A lone arginine supplies the only positive charge at this site, among loops and a short helix rich in small and nonpolar residues. The site belongs to a bacterial protein containing a proteinase inhibitor I42 (chagasin) domain, and the binder is a nanobody. All structures are models, and every effect on binding is predicted from them, not measured.

Target: MDNATHHFEQSHFGTLHEVGLYDEVSIELLEYATAGFRWEITYESPEAVEVIDSEYVPPESDAAGAAGLRRFRLRLVREGHVRLALQMICPFRKDDPPAASGTIELQVRP

Starting nanobody: QVQLVETGGGLVQAGGSLRLSCAASGSTSSILFMGWFRQAPGKEREFVATIFLMIGYTYYADSVKGRFTISRDNGKNMVYLQMHSLKPEDTAIYYCAALETGLTDEPSAYDYWGQGTQVTVSS

Predicted structure:
Amino acid sequence: MDNATHHFEQSHFGTLHEVGLYDEVSIELLEYATAGFRWEITYESPEAVEVIDSEYVPPESDAAGAAGLRRFRLRLVREGHVRLALQMICPFRKDDPPAASGTIELQVRP
Amino acid sequence: QVQLVETGGGLVQAGGSLRLSCAASGSTSSILFMGWFRQAPGKEREFVATIFLMIGYTYYADSVKGRFTISRDNGKNMVYLQMHSLKPEDTAIYYCAALETGLTDEPSAYDYWGQGTQVTVSS
Repeated sequence: MDNATHHFEQSHFGTLHEVGLYDEVSIELLEYATAGFRWEITYESPEAVEVIDSEYVPPESDAAGAAGLRRFRLRLVREGHVRLALQMICPFRKDDPPAASGTIELQVRP
Repeated sequence: QVQLVETGGGLVQAGGSLRLSCAASGSTSSILFMGWFRQAPGKEREFVATIFLMIGYTYYADSVKGRFTISRDNGKNMVYLQMHSLKPEDTAIYYCAALETGLTDEPSAYDYWGQGTQVTVSS
């Protein structure tokens, strides 16, 4: 059984995609980790998603404030609608508005 | 080495407005945030606002939210504090400060400081 991998980035926020059961999802986002920001992901239906990993790749540049790459990898383990909510926050001030936010919506079919 | 120079302080009536400027010079490439602190007589220096120079994300003390706006120029060497609806309790010396590390409101973490500019708000 061959499962697909679906790649998303910030330009895909607010979009809906049809995907297969047991497919993988990779979400890649620019993250200003040295300034104290990080992306967080939350799930409307956490039982529908198996988290594979969350990886941060630092920028090759030493320039102050350069963004690195945050990669979330997930596997879809239940049919139906799955809503992924993403926010770039500062953990120091969780109650403040996020620096960026959006959603990616998936319709998981057999 | 970074130098910070504040301008724009002065005397203003309660309810009035004032705009402070801070110019950064020297080895500024490592600065992530620039911001403002203030100190009233007999009080400790307190955080007012800071801005992430790369993307313009702003962070404010609760006491100034909705009244003060921090901003930066395109060259990232100038930071401004626009103050509206000023109150006598805003009277203080305002200091520009620069930060080479992650977001914080702790004055001890800020790496560079200006000499300060006096803001006096009369009743």

Numbering is sequential along each chain, with no antibody scheme applied. Edits are always to the nanobody, and each trial is compared with the template, the best design up to that point.

Initially, nanobody Leu32 and Phe33 in CDR1 rest on target Ala35. In CDR2, nanobody Phe52, Met54 and Ile55 gather around target Tyr32, while nanobody Tyr57 and Tyr59 reach toward target Phe37 and Arg93, respectively. Nanobody Leu103 in CDR3 forms a main-chain hydrogen bond with target Ala35.

## Trial 1

S29R leaves predicted binding essentially unchanged and is not kept. Serine and arginine at this CDR1 position both only graze target Ala64, so the added charge appears to find no partner.

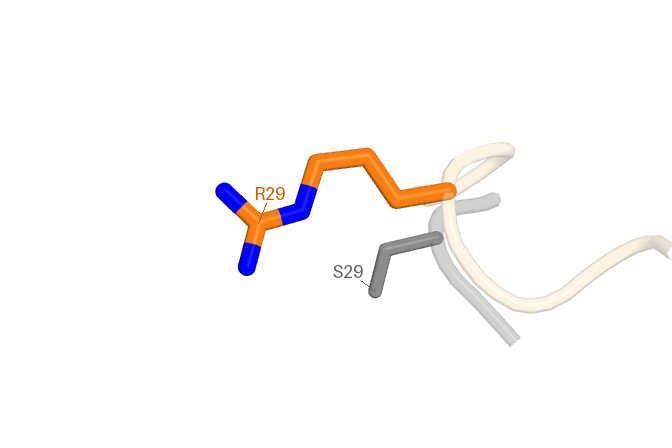
S29R, with the old side chain gray and the new one orange; target residues, blue in these close-ups, are too distant to appear here. In every panel, a dashed line is a polar contact in that particular model; the text goes by what most predictions agree on, which may be fewer bonds.

## Trial 2

S30W+F52L+I55W underperforms severely in silico and is discarded. In the template, nanobody Phe52 lies against target Tyr32, Ala35 and Phe37, Ile55 meets target Tyr32, and Ser30 is peripheral. The variant cannot be placed reliably. Losing the central ring or adding bulky tryptophans could be responsible.

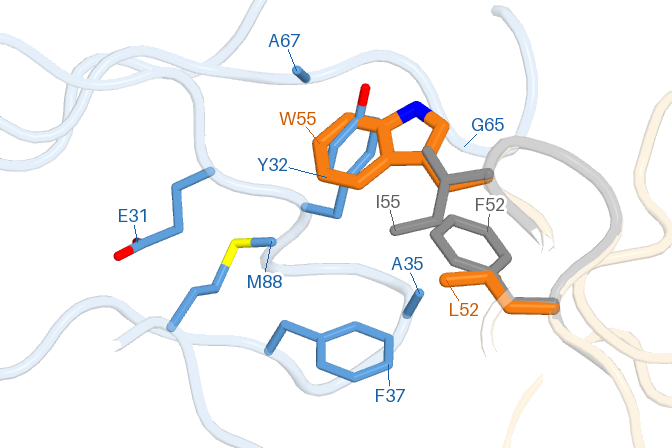
I55W and F52L, laid onto the template's pose, near target Tyr32, Ala35 and Phe37.

## Trial 3

D105Y is predicted to diminish binding, so the template stands. Nanobody Asp105 in CDR3 has no persistent contact, whereas tyrosine leans on target Arg93 and hydrogen-bonds to target Asp96. However, nanobody Tyr59 loses its hydrogen bond to that arginine. This loss, or removing a negative charge near the arginine, may outweigh the new contacts.

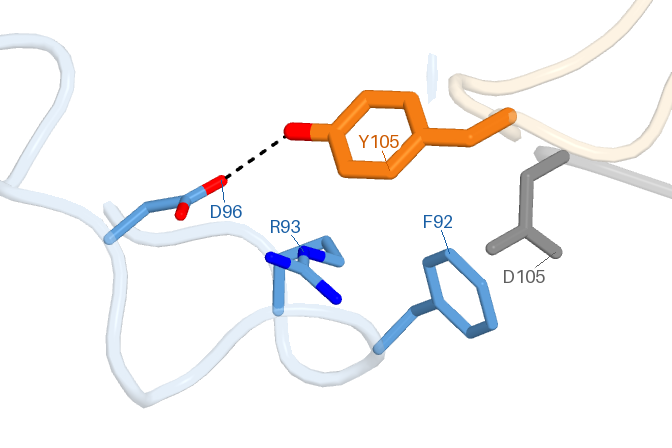
D105Y beside target Phe92, Arg93 and Asp96.

## Trial 4

With F52H, predicted binding falls sharply, and the edit is rejected. No dependable pose remains. Histidine is aromatic but smaller and more polar than phenylalanine, and probably suits the nonpolar surface of target Tyr32, Ala35 and Phe37 poorly. This edit alone is enough to unsettle the modelled complex.

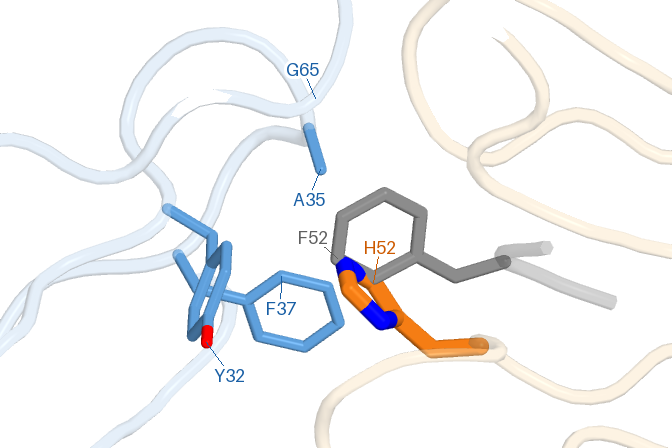
F52H among target Tyr32, Ala35, Phe37 and Gly65.

## Trial 5

S29M+F52W+Y59E falls far short of the template in silico and is dropped. Its binding position is uncertain. Tryptophan may be too large for the space nanobody Phe52 fills, while glutamate replaces the Tyr59 ring with a negative charge near target Asp96. The individual effects cannot be separated.

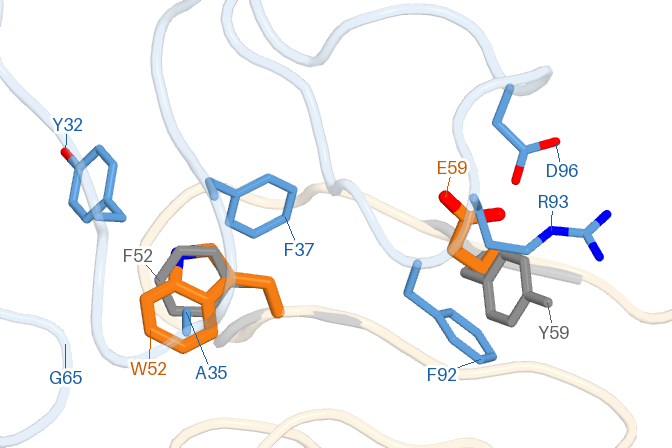
F52W and Y59E, laid onto the template's pose, with target Tyr32, Phe37, Arg93 and Asp96.

## Trial 6

L32D+F33Y+D105T is predicted to diminish binding greatly and is not retained. Nanobody Leu32 and Phe33 normally cover target Ala35, with the leucine also reaching target Ala64. The variant yields no trustworthy arrangement. Placing a charge against these alanines is a plausible cause, though the other edits may contribute.

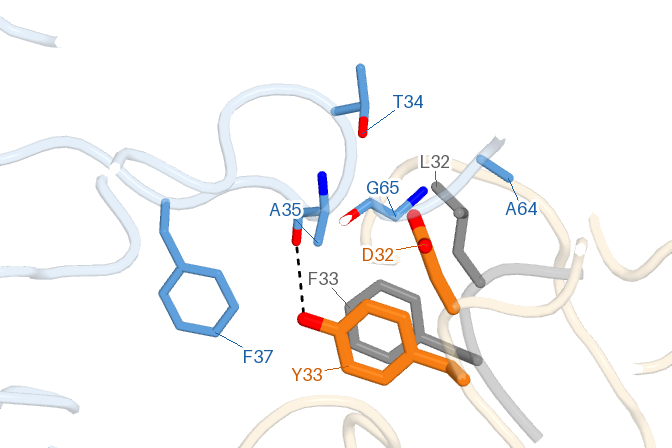
L32D and F33Y near target Ala35, Phe37 and Ala64.

## Trial 7

Y59H outperforms the template in silico and is carried forward. Tyrosine at this CDR2 position touches target Arg93 and Asp96 but hydrogen-bonds only to the arginine. Histidine bonds to both, and nanobody Tyr57 also gains a bond to target Asp96. A compact ring able to donate and accept hydrogen bonds seems well matched to this oppositely charged pair.

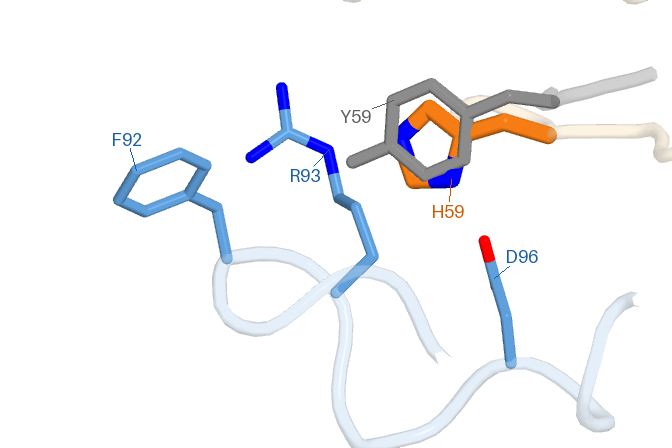
Y59H beside target Arg93 and Asp96.

## Trial 8

Y57F+G102P+T104S underperforms in silico, leaving the Y59H template in place. Phenylalanine preserves the contacts of nanobody Tyr57 with target Phe37, Asp96 and Ala99, but cannot hydrogen-bond to the aspartate. In CDR3, Pro102 only skims target Thr34, Ala35 and Gly36, and Ser104 makes no lasting contact. The missing hydroxyl at position 57 is a likely but unisolated cause.

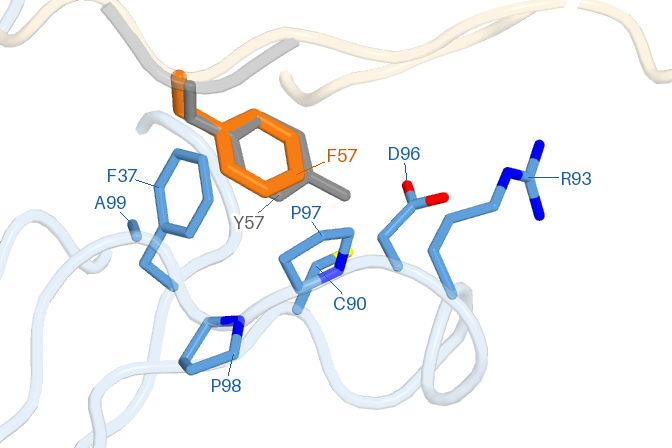
Y57F with target Phe37, Asp96 and Ala99.

## Trial 9

T104S alone is neutral in silico and is not adopted. Neither threonine nor serine engages the target consistently, so the deleted methyl group appears dispensable.

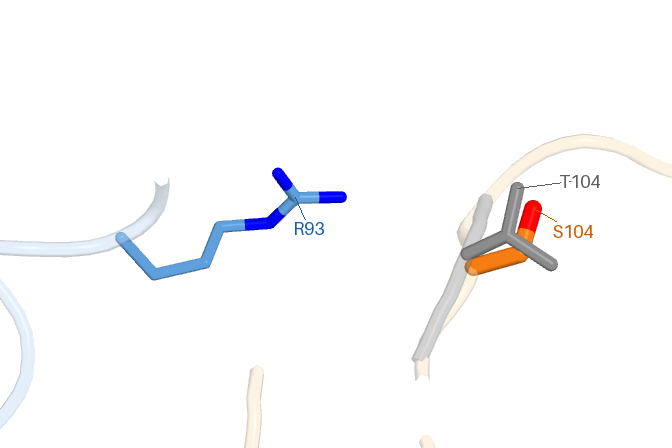
T104S near target Arg93.

## Trial 10

T104N makes no appreciable difference to predicted binding, and the template keeps its threonine. The longer amide side chain also finds no stable partner, suggesting that this CDR3 position tolerates various small polar residues.

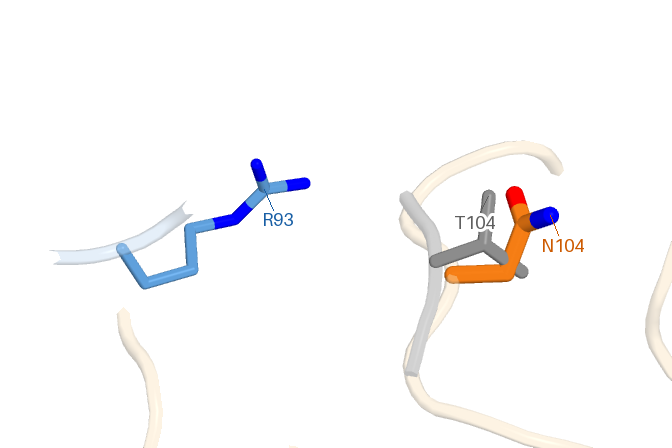
T104N near target Arg93.

## Trial 11

Y57W performs on a par with the template in silico and is set aside. Tryptophan retains the contacts with target Phe37, Asp96 and Ala99 and extends to target Cys90. A hydrogen bond to the backbone of target Pro97 replaces the one to Asp96. Either aromatic donor seems to serve, and the extra surface brings no evident gain.

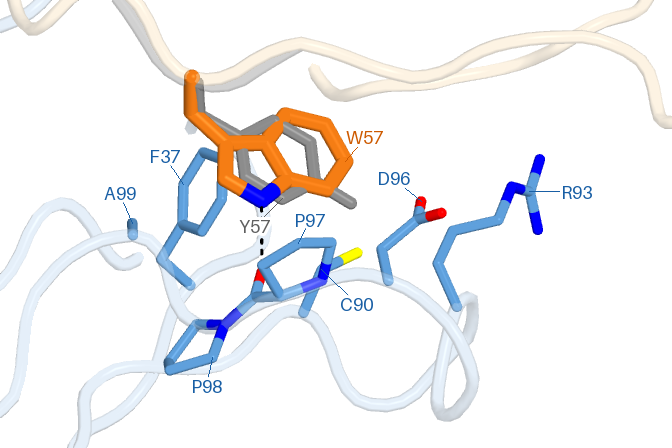
Y57W with target Phe37, Cys90, Asp96, Pro97 and Ala99.

## Trial 12

H59Q is predicted to diminish binding, so histidine stays. Glutamine still touches target Arg93 but makes neither of histidine's hydrogen bonds. Nanobody Tyr57 shifts from target Asp96 to Pro97, and nanobody Leu103 loses its main-chain bond to target Ala35. Polarity alone appears insufficient here, and the rigid ring may help hold the surrounding contacts in register.

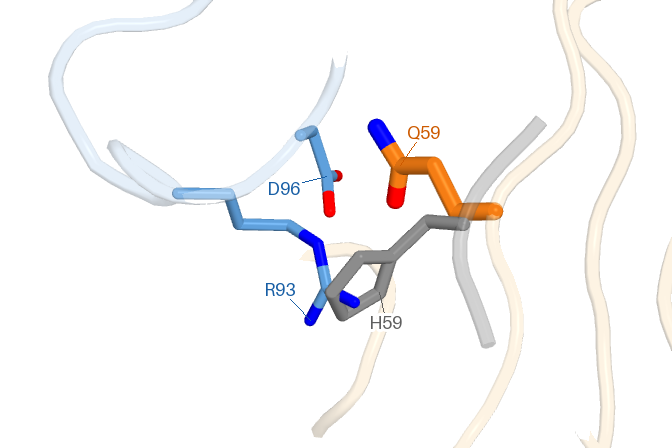
H59Q beside target Arg93 and Asp96.

## Trial 13

F33M+F52V+L103V underperforms by a wide margin in silico and is abandoned. The model no longer settles on a credible complex. The edits remove the nanobody rings that cover target Ala35 and Phe37 and shorten the side chain that meets target Cys90. Underfilling this nonpolar surface is a reasonable explanation, but no edit can be singled out.

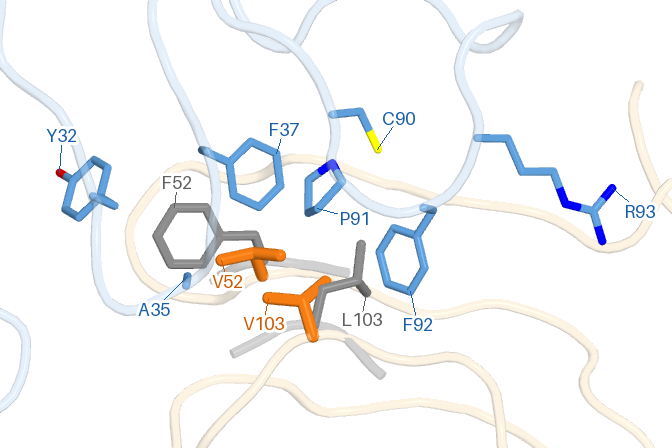
L103V and F52V with target Tyr32, Ala35, Phe37 and Cys90.

## Trial 14

T101G+G102P+T104S is predicted to boost binding, and all three edits enter the template. Nanobody Pro102 sits against target Ala35, which glycine only brushed. Gly101 remains at the fringe of target Thr34, Ser104 comes just within reach of target Arg93, and nanobody Met54 regains an earlier contact with target Gly65.

A flexible glycine next to a rigid proline may let CDR3 settle more closely. T104S is neutral alone, and the last two edits also occur in the weaker variant of trial 8, so the credit belongs to the combination.

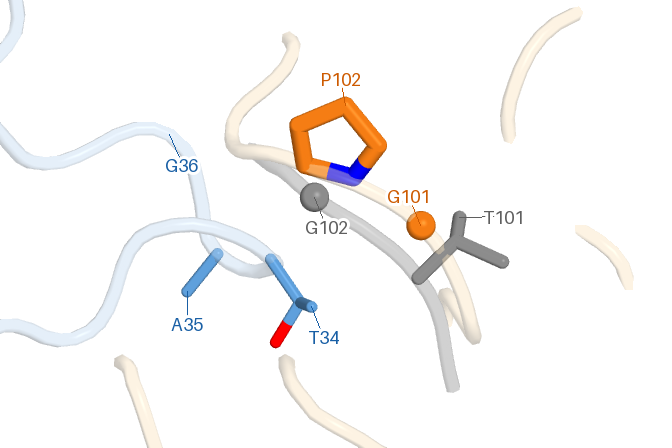
G102P and T101G beside target Thr34, Ala35 and Gly36.

## Trial 15

S29Y neither boosts nor diminishes predicted binding, and serine is retained. Like arginine before it, tyrosine makes only glancing contact with target Ala64, consistent with a position outside the working interface.

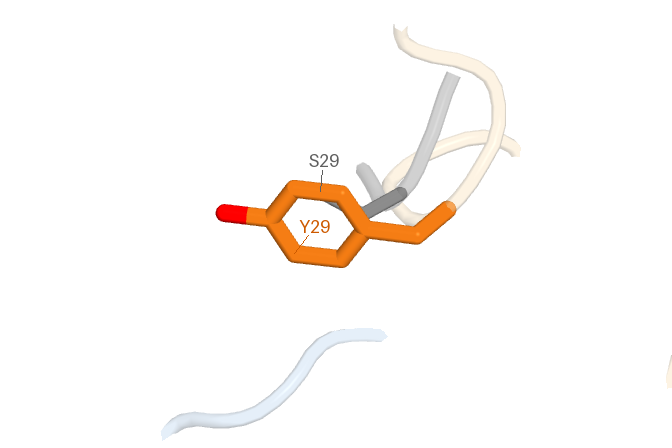
S29Y, with no target residue near enough to be drawn.

## Trial 16

L32I+Y57F+D111N roughly matches the template in silico and is not taken forward. Nanobody Ile32 adds target Gly65 to the contacts leucine makes with target Ala35 and Ala64. Phe57 loses hold of target Asp96, Pro102 slips from target Ala35, and position 111 in CDR3 stays clear of the interface. Gains and losses may be cancelling.

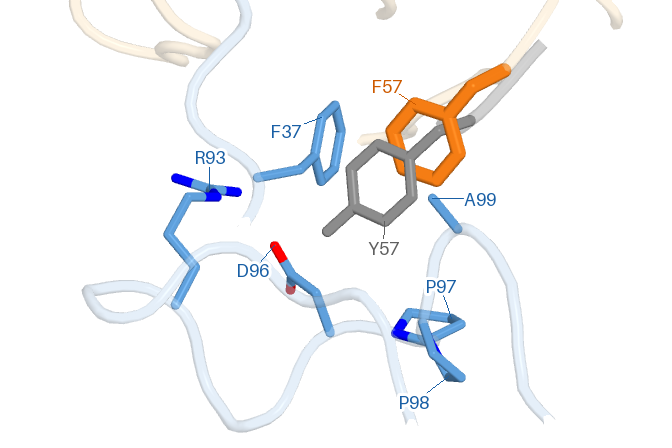
Y57F near target Phe37, Asp96 and Ala99.

## Trial 17

L32I on its own outperforms the template in silico and joins it. Isoleucine again reaches target Gly65 as well as Ala35 and Ala64. Nanobody Phe52 now meets that glycine too, and Met54 extends to target Ala66. Nanobody Tyr57 switches its hydrogen bond from target Asp96 to the Pro97 backbone, while Phe33 leaves target Phe37. The differently branched side chain seems to allow a closer fit against the target's alanine- and glycine-rich loop.

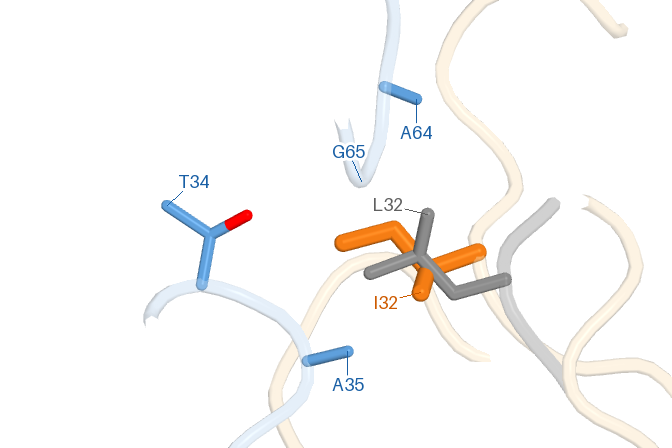
L32I with target Ala35, Ala64 and Gly65.

## Trial 18

Y57F, now tested alone, underperforms in silico, and tyrosine remains. The ring still lies on target Phe37 and Ala99, but the hydrogen bond to the backbone of target Pro97 is gone. Together with the tolerance of tryptophan, this suggests that the position benefits from a donor. It may also explain why L32I shows no gain in trial 16.

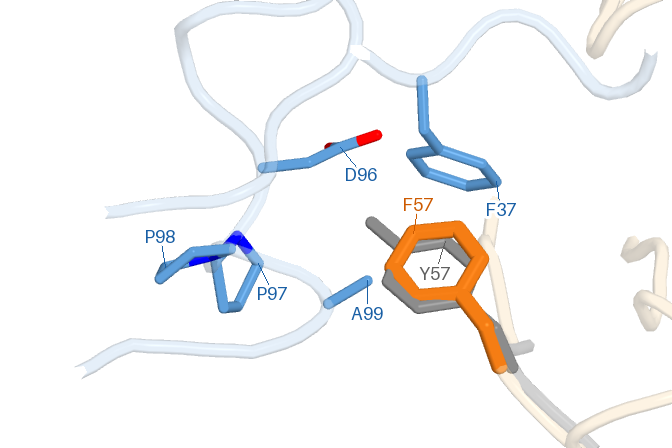
Y57F with target Phe37, Pro97 and Ala99.

## Final design and site preferences

The best design carries L32I+Y59H+T101G+G102P+T104S. It far outperforms the starting nanobody in silico, and its interface is modelled with confidence.

Final nanobody: QVQLVETGGGLVQAGGSLRLSCAASGSTSSIIFMGWFRQAPGKEREFVATIFLMIGYTHYADSVKGRFTISRDNGKNMVYLQMHSLKPEDTAIYYCAALEGPLSDEPSAYDYWGQGTQVTVSS

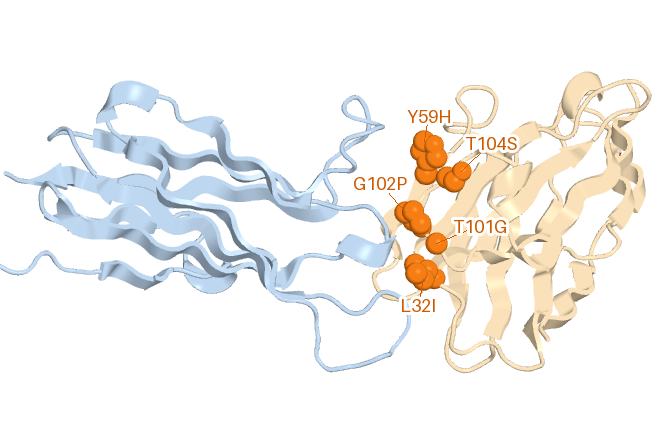
The final complex, with the target pale blue, the nanobody pale orange and the side chains that differ from the start as orange spheres.

The predictions favor a close nonpolar fit over target Tyr32, Ala35, Phe37 and the Ala64–Ala66 loop. Nanobody Phe52 is central, and every variant replacing it loses a reliable pose, although only histidine is tested alone. Isoleucine is preferred to leucine at nanobody position 32, with Phe33, Met54 and Ile55 completing the patch. In CDR3, the predictions favor Gly101, Pro102 and Ser104 as a set, around a Leu103 whose backbone bonds to target Ala35.

At the polar edge, they favor an aromatic hydrogen-bond donor, tyrosine or tryptophan, at nanobody position 57. Histidine is preferred at 59, where it bonds to target Asp96 in the final model. Nanobody Asp105, initially unengaged, ends in a salt bridge with target Arg93.

The predictions argue against histidine at nanobody position 52, phenylalanine at 57, glutamine at 59 and tyrosine at 105. Less directly, they caution against resizing Phe52 or placing a charge at nanobody position 32. Single edits at 29 and 104 offer no predicted gain.